Client: A phenylalanine sits among aliphatic and basic side chains at this site on the target, the ribonuclease P protein component from Floricoccus.

The target sequence is MKKSYRIKSSQDFQRILGKKDTFANRKFVIYKDEASEKHYRVGISVGKKIGNAVTRNRVKRLVRHSLMEFSPNIENFDFLVIVRVGVEDLDFTEIKKNLKHALKHAEIYRDGDLS

The starting minibinder, 94 residues long, is QKKKEEQAIAQFKLALEILSEYLDDDGDSDDDDDDDDIVLNAFIKFIIIKALSYPPKLKKLFKKFLNKLSPKQRKKVEKEAKKARKEYKKKLNQ

Predicted starting complex, target first:
């Protein structure tokens, strides 16, 4: 994922966290704000209770890969993907399903005409 | 009004839960993953600003959360909370 698509500054995190209501399901929490660029930007966070470094890196990798697959369907927003405890037990298909569900409800993911 | 307050409380409780998830393992967090430290500090600042800006119920929830932390965890949270309070005061003067 391109560095320009990543949210890294404390100011950006605080701005996004301070905006409208979030959406959460059991695996992910999404925070959203208006895009700061002409493309989406995303910050991913994985808590330490998820597991050791190997486990957390696996989760980050799978979330990034999911976002790359979803990229044609992601609206221009700045958003945060906060990973909840329990994601570490999911396979890639389940991660994609749960992340897509959260992004749809946050109005970040738009299906084309058909699935 | 009541739904907005309930939603704000739920979001605040969720933020506290996420913060707890980041504090649980102090030994691993030094310089290995800068993104996680940025998010942790942002959650602390968000929590403080909300508690200062919203009804007393949020302050009570935050104090209750602090009382559950180990001394080491509490020190880390209070360090960032001091910064957030200073930033909040500066914002009010703009």

How do they meet?

Consultant: The structures and every shift in binding described here come from computation, with no measurement to confirm them. The binder's first helix lies against target V29, I82 and R84, and its second covers target F13 and L17. The acidic loop between them faces target K48 and K60.

Client: What does E21L+F46Y do to the starting binder?

Consultant: Predicted binding is improved. In the first helix, leucine keeps glutamate's backbone hydrogen bond to target K49 and adds one to K48, while giving up packing on V85. In the second, tyrosine only grazes target L17, where phenylalanine lay against L17 and G18. Binder D36 also loses its salt bridge to target K60. Neither substitution is isolated here, and both carry forward into the best design so far.

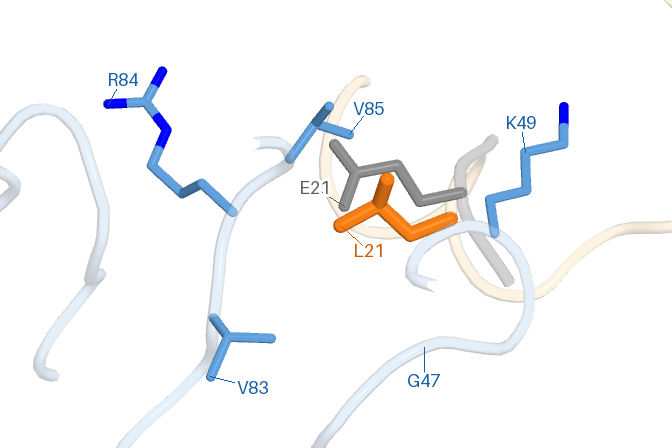
E21L near target K49 and V85, with the old side chain gray, the new one orange and target residues blue. These views use one predicted model apiece and draw its polar contacts as dashes; some don't hold up in repeat predictions, and the text doesn't count them.

Client: Building on that, what about D35W+Y46F?

Consultant: It ranks about the same and is not kept. Tryptophan in the second helix rests on target K8 and F13, where aspartate only brushed K8, yet the added contact brings no net gain. Either ring at binder position 46 scarcely reaches target L17.

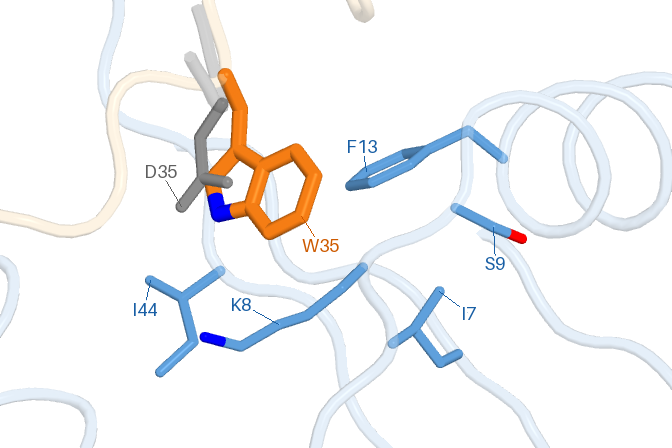
D35W beside target K8 and F13.

Client: And D30S+Y46A?

Consultant: Predicted binding is essentially unchanged, so neither stays. The loop aspartate's faint contact with target K48 disappears, as does the tyrosine's with target L17. The ring at position 46 seems dispensable at this stage.

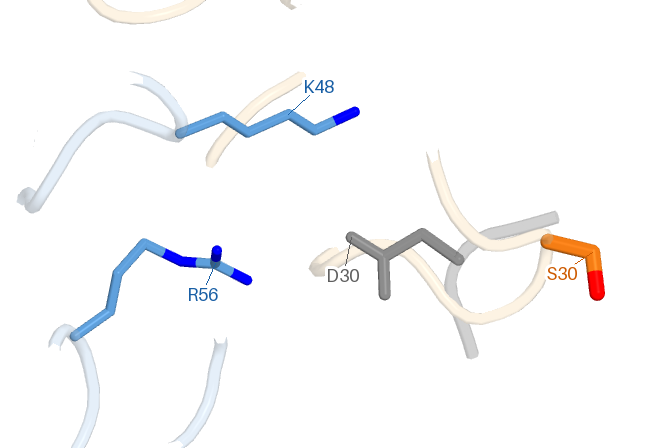
D30S with target K48 and R56.

Client: How does E17D+L21Y fare?

Consultant: It ranks level with the best design so far, which stands. The shorter aspartate loses the first helix's salt bridge to target R84. Tyrosine keeps the backbone bonds, lies against target K49, I50, R84 and V85, and hydrogen bonds to the V85 backbone. A loss and a gain may cancel, or both may matter little.

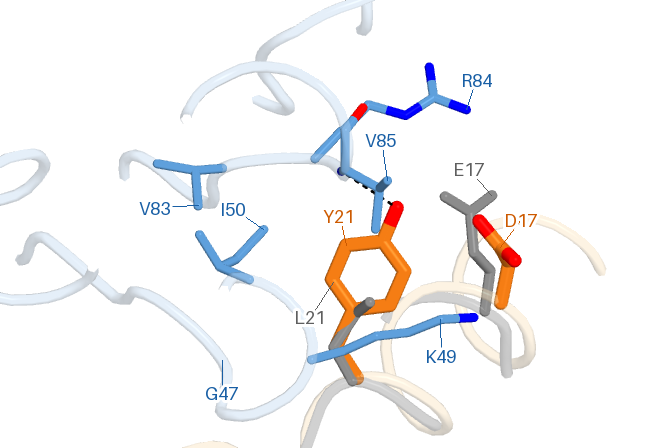
E17D+L21Y near target K49, I50, R84 and V85.

Client: What about S20G alone?

Consultant: The calculation has no real preference, and serine stays. Either residue at this first-helix position only skims target K49, so the hydroxyl appears to contribute little.

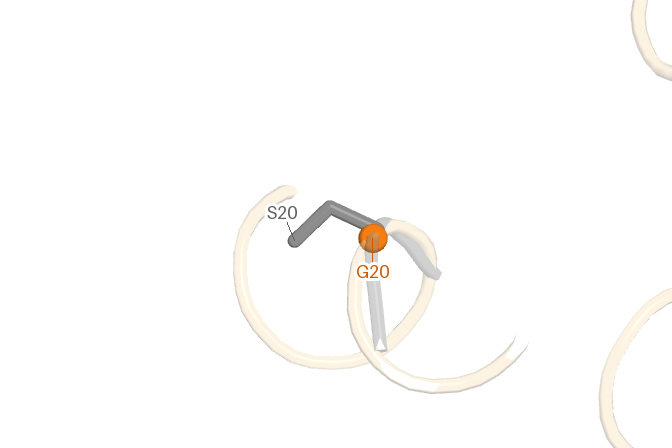
S20G, with no target residue near enough to draw.

Client: What happens with L23E+D36W?

Consultant: Predicted affinity is lower, and the pair is dropped. Loop position 23 loses a light touch on target K49, and position 36 in the second helix loses marginal contacts with target V46 and K48. Binder V39 also comes off target F13. The bulky tryptophan may unsettle the helix, though the new glutamate could also be responsible.

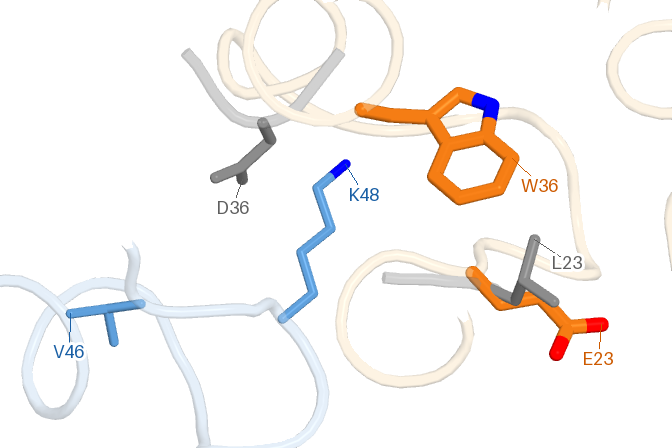
L23E+D36W with target V46 and K48.

Client: And F43L+Y46F, both in the second helix?

Consultant: Predicted affinity holds about steady, and neither is adopted. Leucine retains target L17 but no longer reaches Y31 or I82, while phenylalanine at position 46 settles against target G18. A smaller hydrophobic residue at position 43 looks tolerable, at least in this pairing.

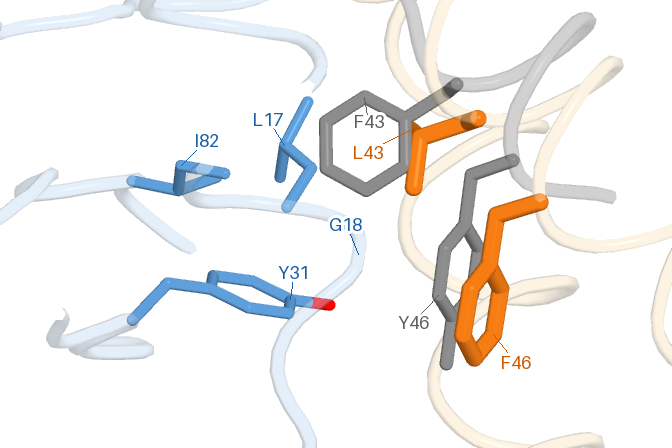
F43L+Y46F among target L17, G18, Y31 and I82.

Client: Where does Q11H+D24P rank?

Consultant: About even, so the best design so far remains. Histidine in the first helix leans on target T22, which glutamine hardly reached, while proline gives up the loop aspartate's packing on target K48. The exchange has no evident net value.

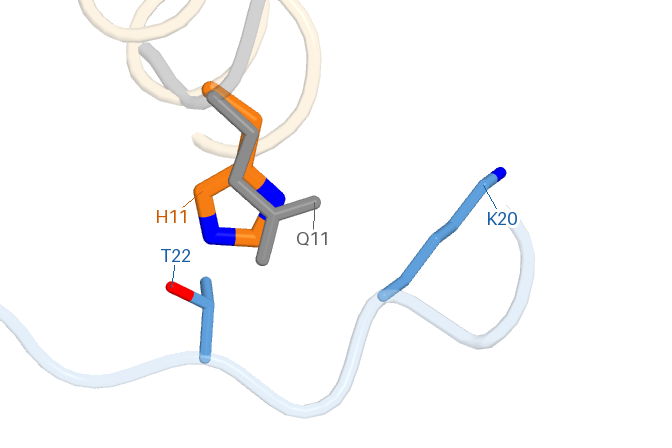
Q11H beside target K20 and T22.

Client: What comes of L14G+F43Y?

Consultant: It ranks far worse and is discarded. Binder L14 had rested on target V29, and binder F43 on target L17, Y31 and I82. Now the binder cannot be placed reliably, so there are no new contacts to interpret. Glycine removes a hydrophobic side chain and tends to loosen helices, while tyrosine brings a hydroxyl to a largely nonpolar patch. Either could contribute.

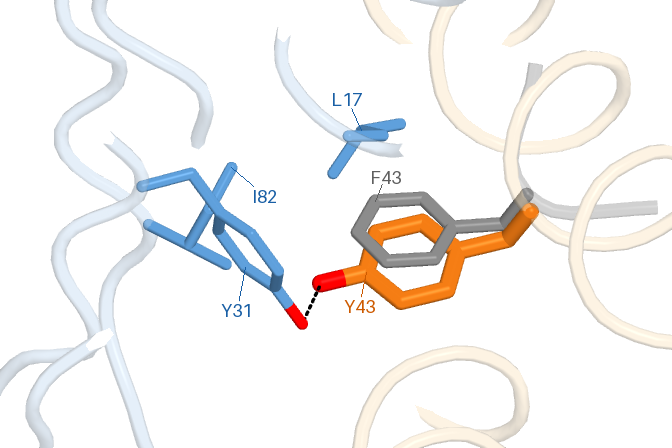
F43Y with target L17, Y31 and I82.

Client: And L14A+D28S?

Consultant: This design is predicted to bind much more weakly and is also discarded. Alanine loses the leucine's hold on target V29, and serine loses only a glancing loop contact with target K48. Both designs that shorten L14 fall sharply, which suggests that it anchors the first helix, although neither changes it alone.

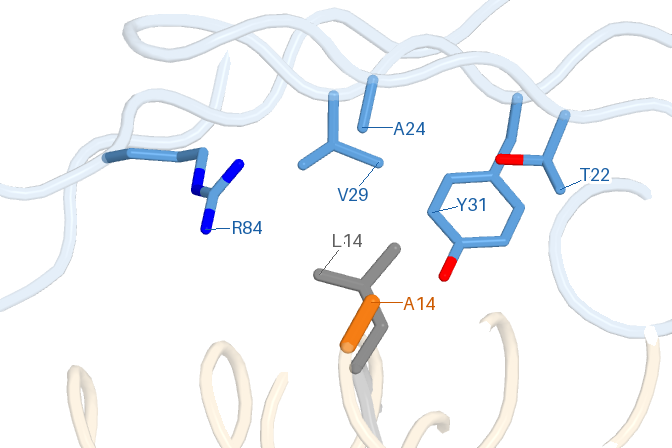
L14A near target A24, V29 and Y31.

Client: What does V39F do?

Consultant: Predicted affinity is higher. Valine in the second helix reached only target F13, whereas phenylalanine spans F13, S45 and I82. Binder Y46 also gains packing on target Y31. The larger ring probably fills space between the target's helix and strands that valine left open. As a lone substitution, V39F earns the credit and joins the best design so far.

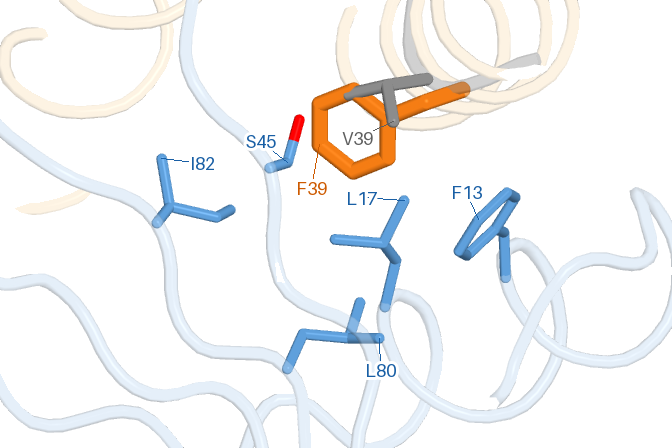
V39F among target F13, L17, S45 and I82.

Client: With that in place, how about Y22F+D24T?

Consultant: There is no appreciable change in predicted binding, and neither is retained. Without its hydroxyl, the first-helix ring trades a hydrogen bond to target S45 for packing there, and still covers V46 and G47. Threonine lies against target K48 as aspartate did. Binder S20 gains a backbone hydrogen bond to target K49, and binder K76 is no longer near the like charge of target K48, without net benefit.

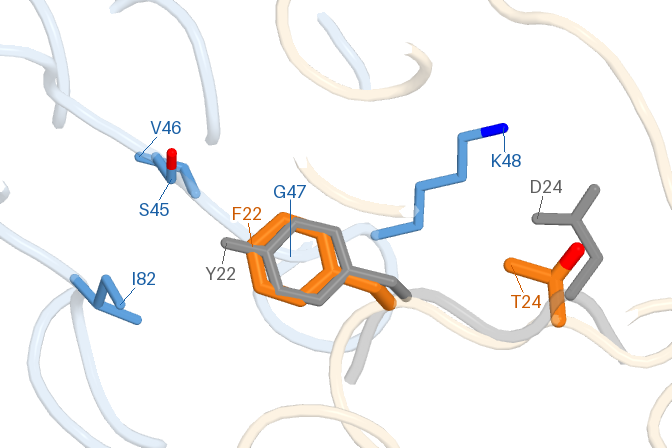
Y22F+D24T alongside target S45, V46, G47 and K48.

Client: And F39M?

Consultant: The calculation disfavors it, so F39 stays. Methionine meets the same target residues, F13, S45 and I82, but a flexible chain may fill the space less well than a flat ring. Elsewhere, binder Y22 and Y46 lose packing on target V46 and Y31 respectively, and binder D31 loses its salt bridge to target R56. New packing of binder D36 on target K48 and binder F43 on target I82 apparently fails to compensate.

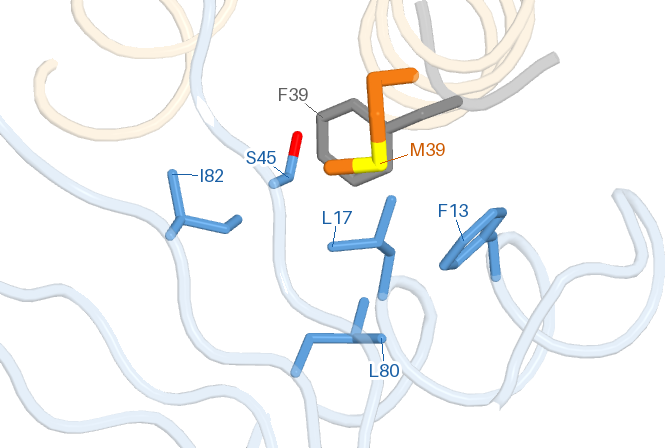
F39M among target F13, S45 and I82.

Client: What is the result for D32M+A42S?

Consultant: It is predicted to bind more tightly and becomes the best design so far. Methionine in the loop lies against target K48, where aspartate had no lasting contact. In the second helix, serine hydrogen bonds to target S10, replacing alanine's faint contacts with S10, F13, Q14 and L17. Binder D36 gains hydrogen bonds to target S45 and the V46 backbone. Binder D31 swaps its salt bridge with target R56 for a backbone hydrogen bond, and binder K76 leaves the vicinity of target K48. Both packing and polar pairing plausibly help, but the credit cannot be divided.

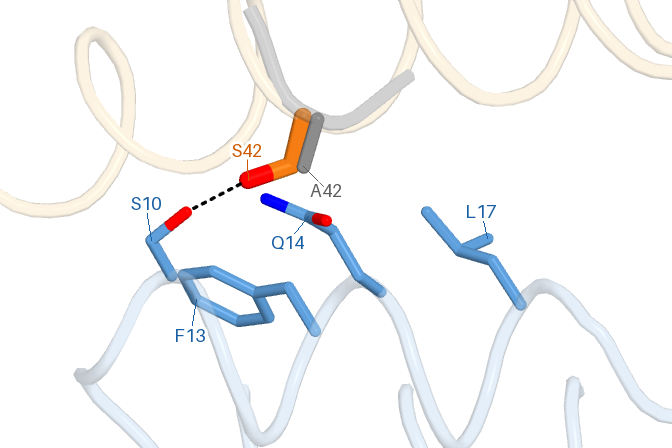
A42S near target S10, F13, Q14 and L17.

Client: How does A51F+L61I compare?

Consultant: Predicted binding is reduced, and the pair is set aside. These positions, in the second and third helices, have no stable target contact before or after, so the contacts do not explain the result.

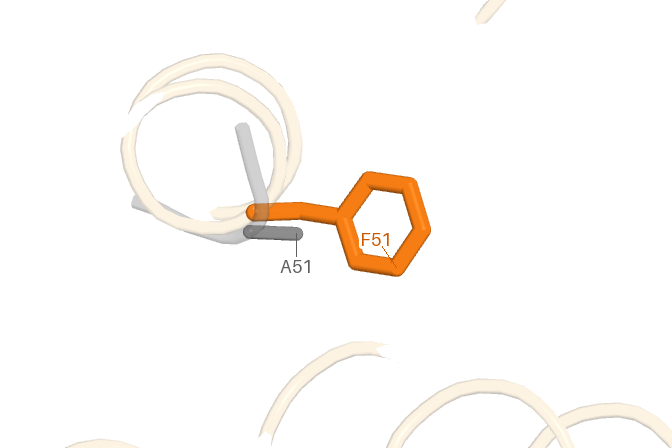
A51F, with no target residue within drawing range.

Client: What about F39L+S42T?

Consultant: It is strongly disfavored by the calculation and goes no further. Leucine keeps only target F13, where the ring also reached L17, S45 and I82. Threonine rests on target Q14 and L17 and lacks serine's bond to S10. Binder D36 loses its hydrogen bonds to target S45 and V46, and binder Y22 slips off that valine, although binder I18 and F43 pick up target I82. Losing the ring fits the poorer showing of valine and methionine at position 39, but threonine may share the blame.

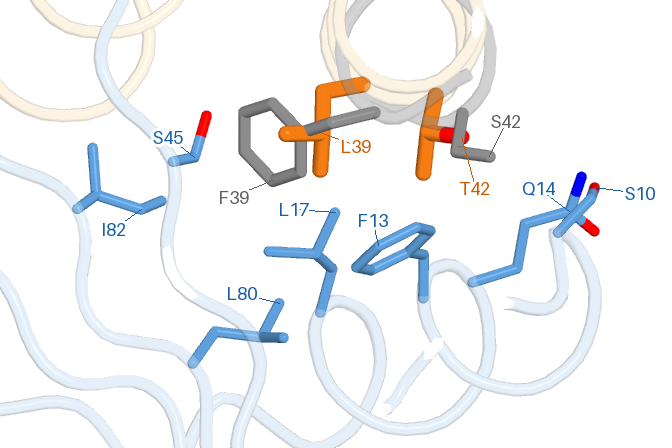
F39L+S42T with target S10, F13, Q14, L17, S45 and I82.

Client: And S20G+Y22F?

Consultant: It ranks much the same and is not taken up. Glycine skims target K49 as serine did, and phenylalanine again replaces the hydrogen bond to target S45 with packing. Binder I18 shifts from target Y31 to I82, and binder D36 loses its bond to target S45. Neither hydrogen bond to that serine appears essential.

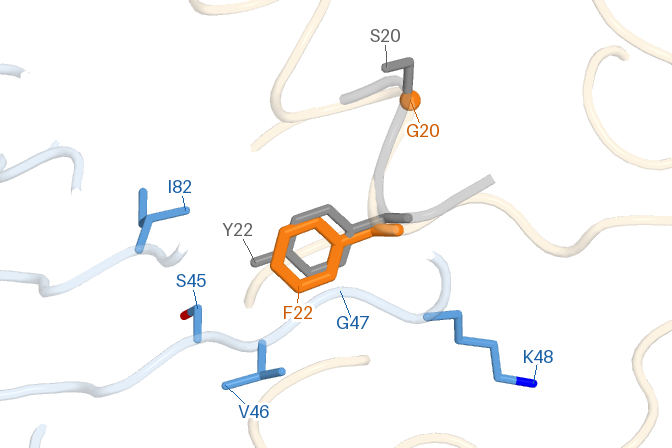
S20G+Y22F with target S45, V46, G47 and I82.

Client: Which design is best overall?

Consultant: The one carrying E21L+D32M+V39F+A42S+F46Y. It ranks far better than the start, and its interface is predicted with confidence.

Its sequence is QKKKEEQAIAQFKLALEILSLYLDDDGDSDDMDDDDDIFLNSFIKYIIIKALSYPPKLKKLFKKFLNKLSPKQRKKVEKEAKKARKEYKKKLNQ

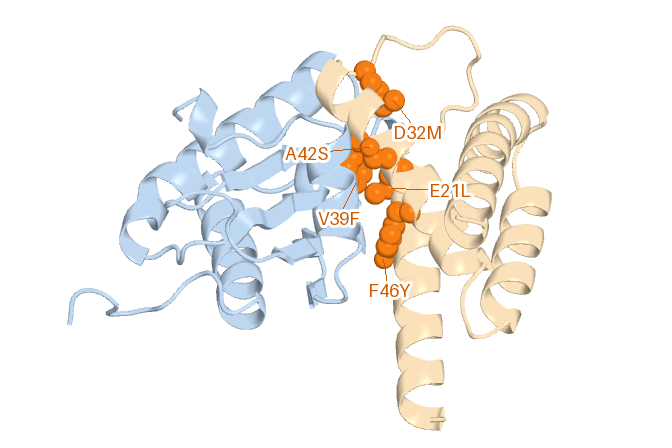
The whole final complex, with the target pale blue, the binder pale orange and side chains that differ from the start as orange spheres.

Client: What does this target want from a binder?

Consultant: The predictions favor a hydrophobic anchor on each contacting helix. The clearest is phenylalanine at binder position 39, spanning target F13, L17, S45 and I82. Leucine at position 14, against target V29, is probably the other. Around them, the calculation favors L21, whose backbone pairs with target K48 and K49, and the combination of a small hydrogen-bonding S42 at target S10 with M32 along target K48, though each arrives with a partner substitution. Acidic binder residues face target R6, K8, R56, K60 and R84, but no single salt bridge is shown to be essential.

Binder position 22 accepts tyrosine or phenylalanine, and positions 20 and 46 look permissive. The predictions argue against shortening L14, replacing the F39 ring with a nonaromatic side chain, or introducing the pairs L23E+D36W and A51F+L61I.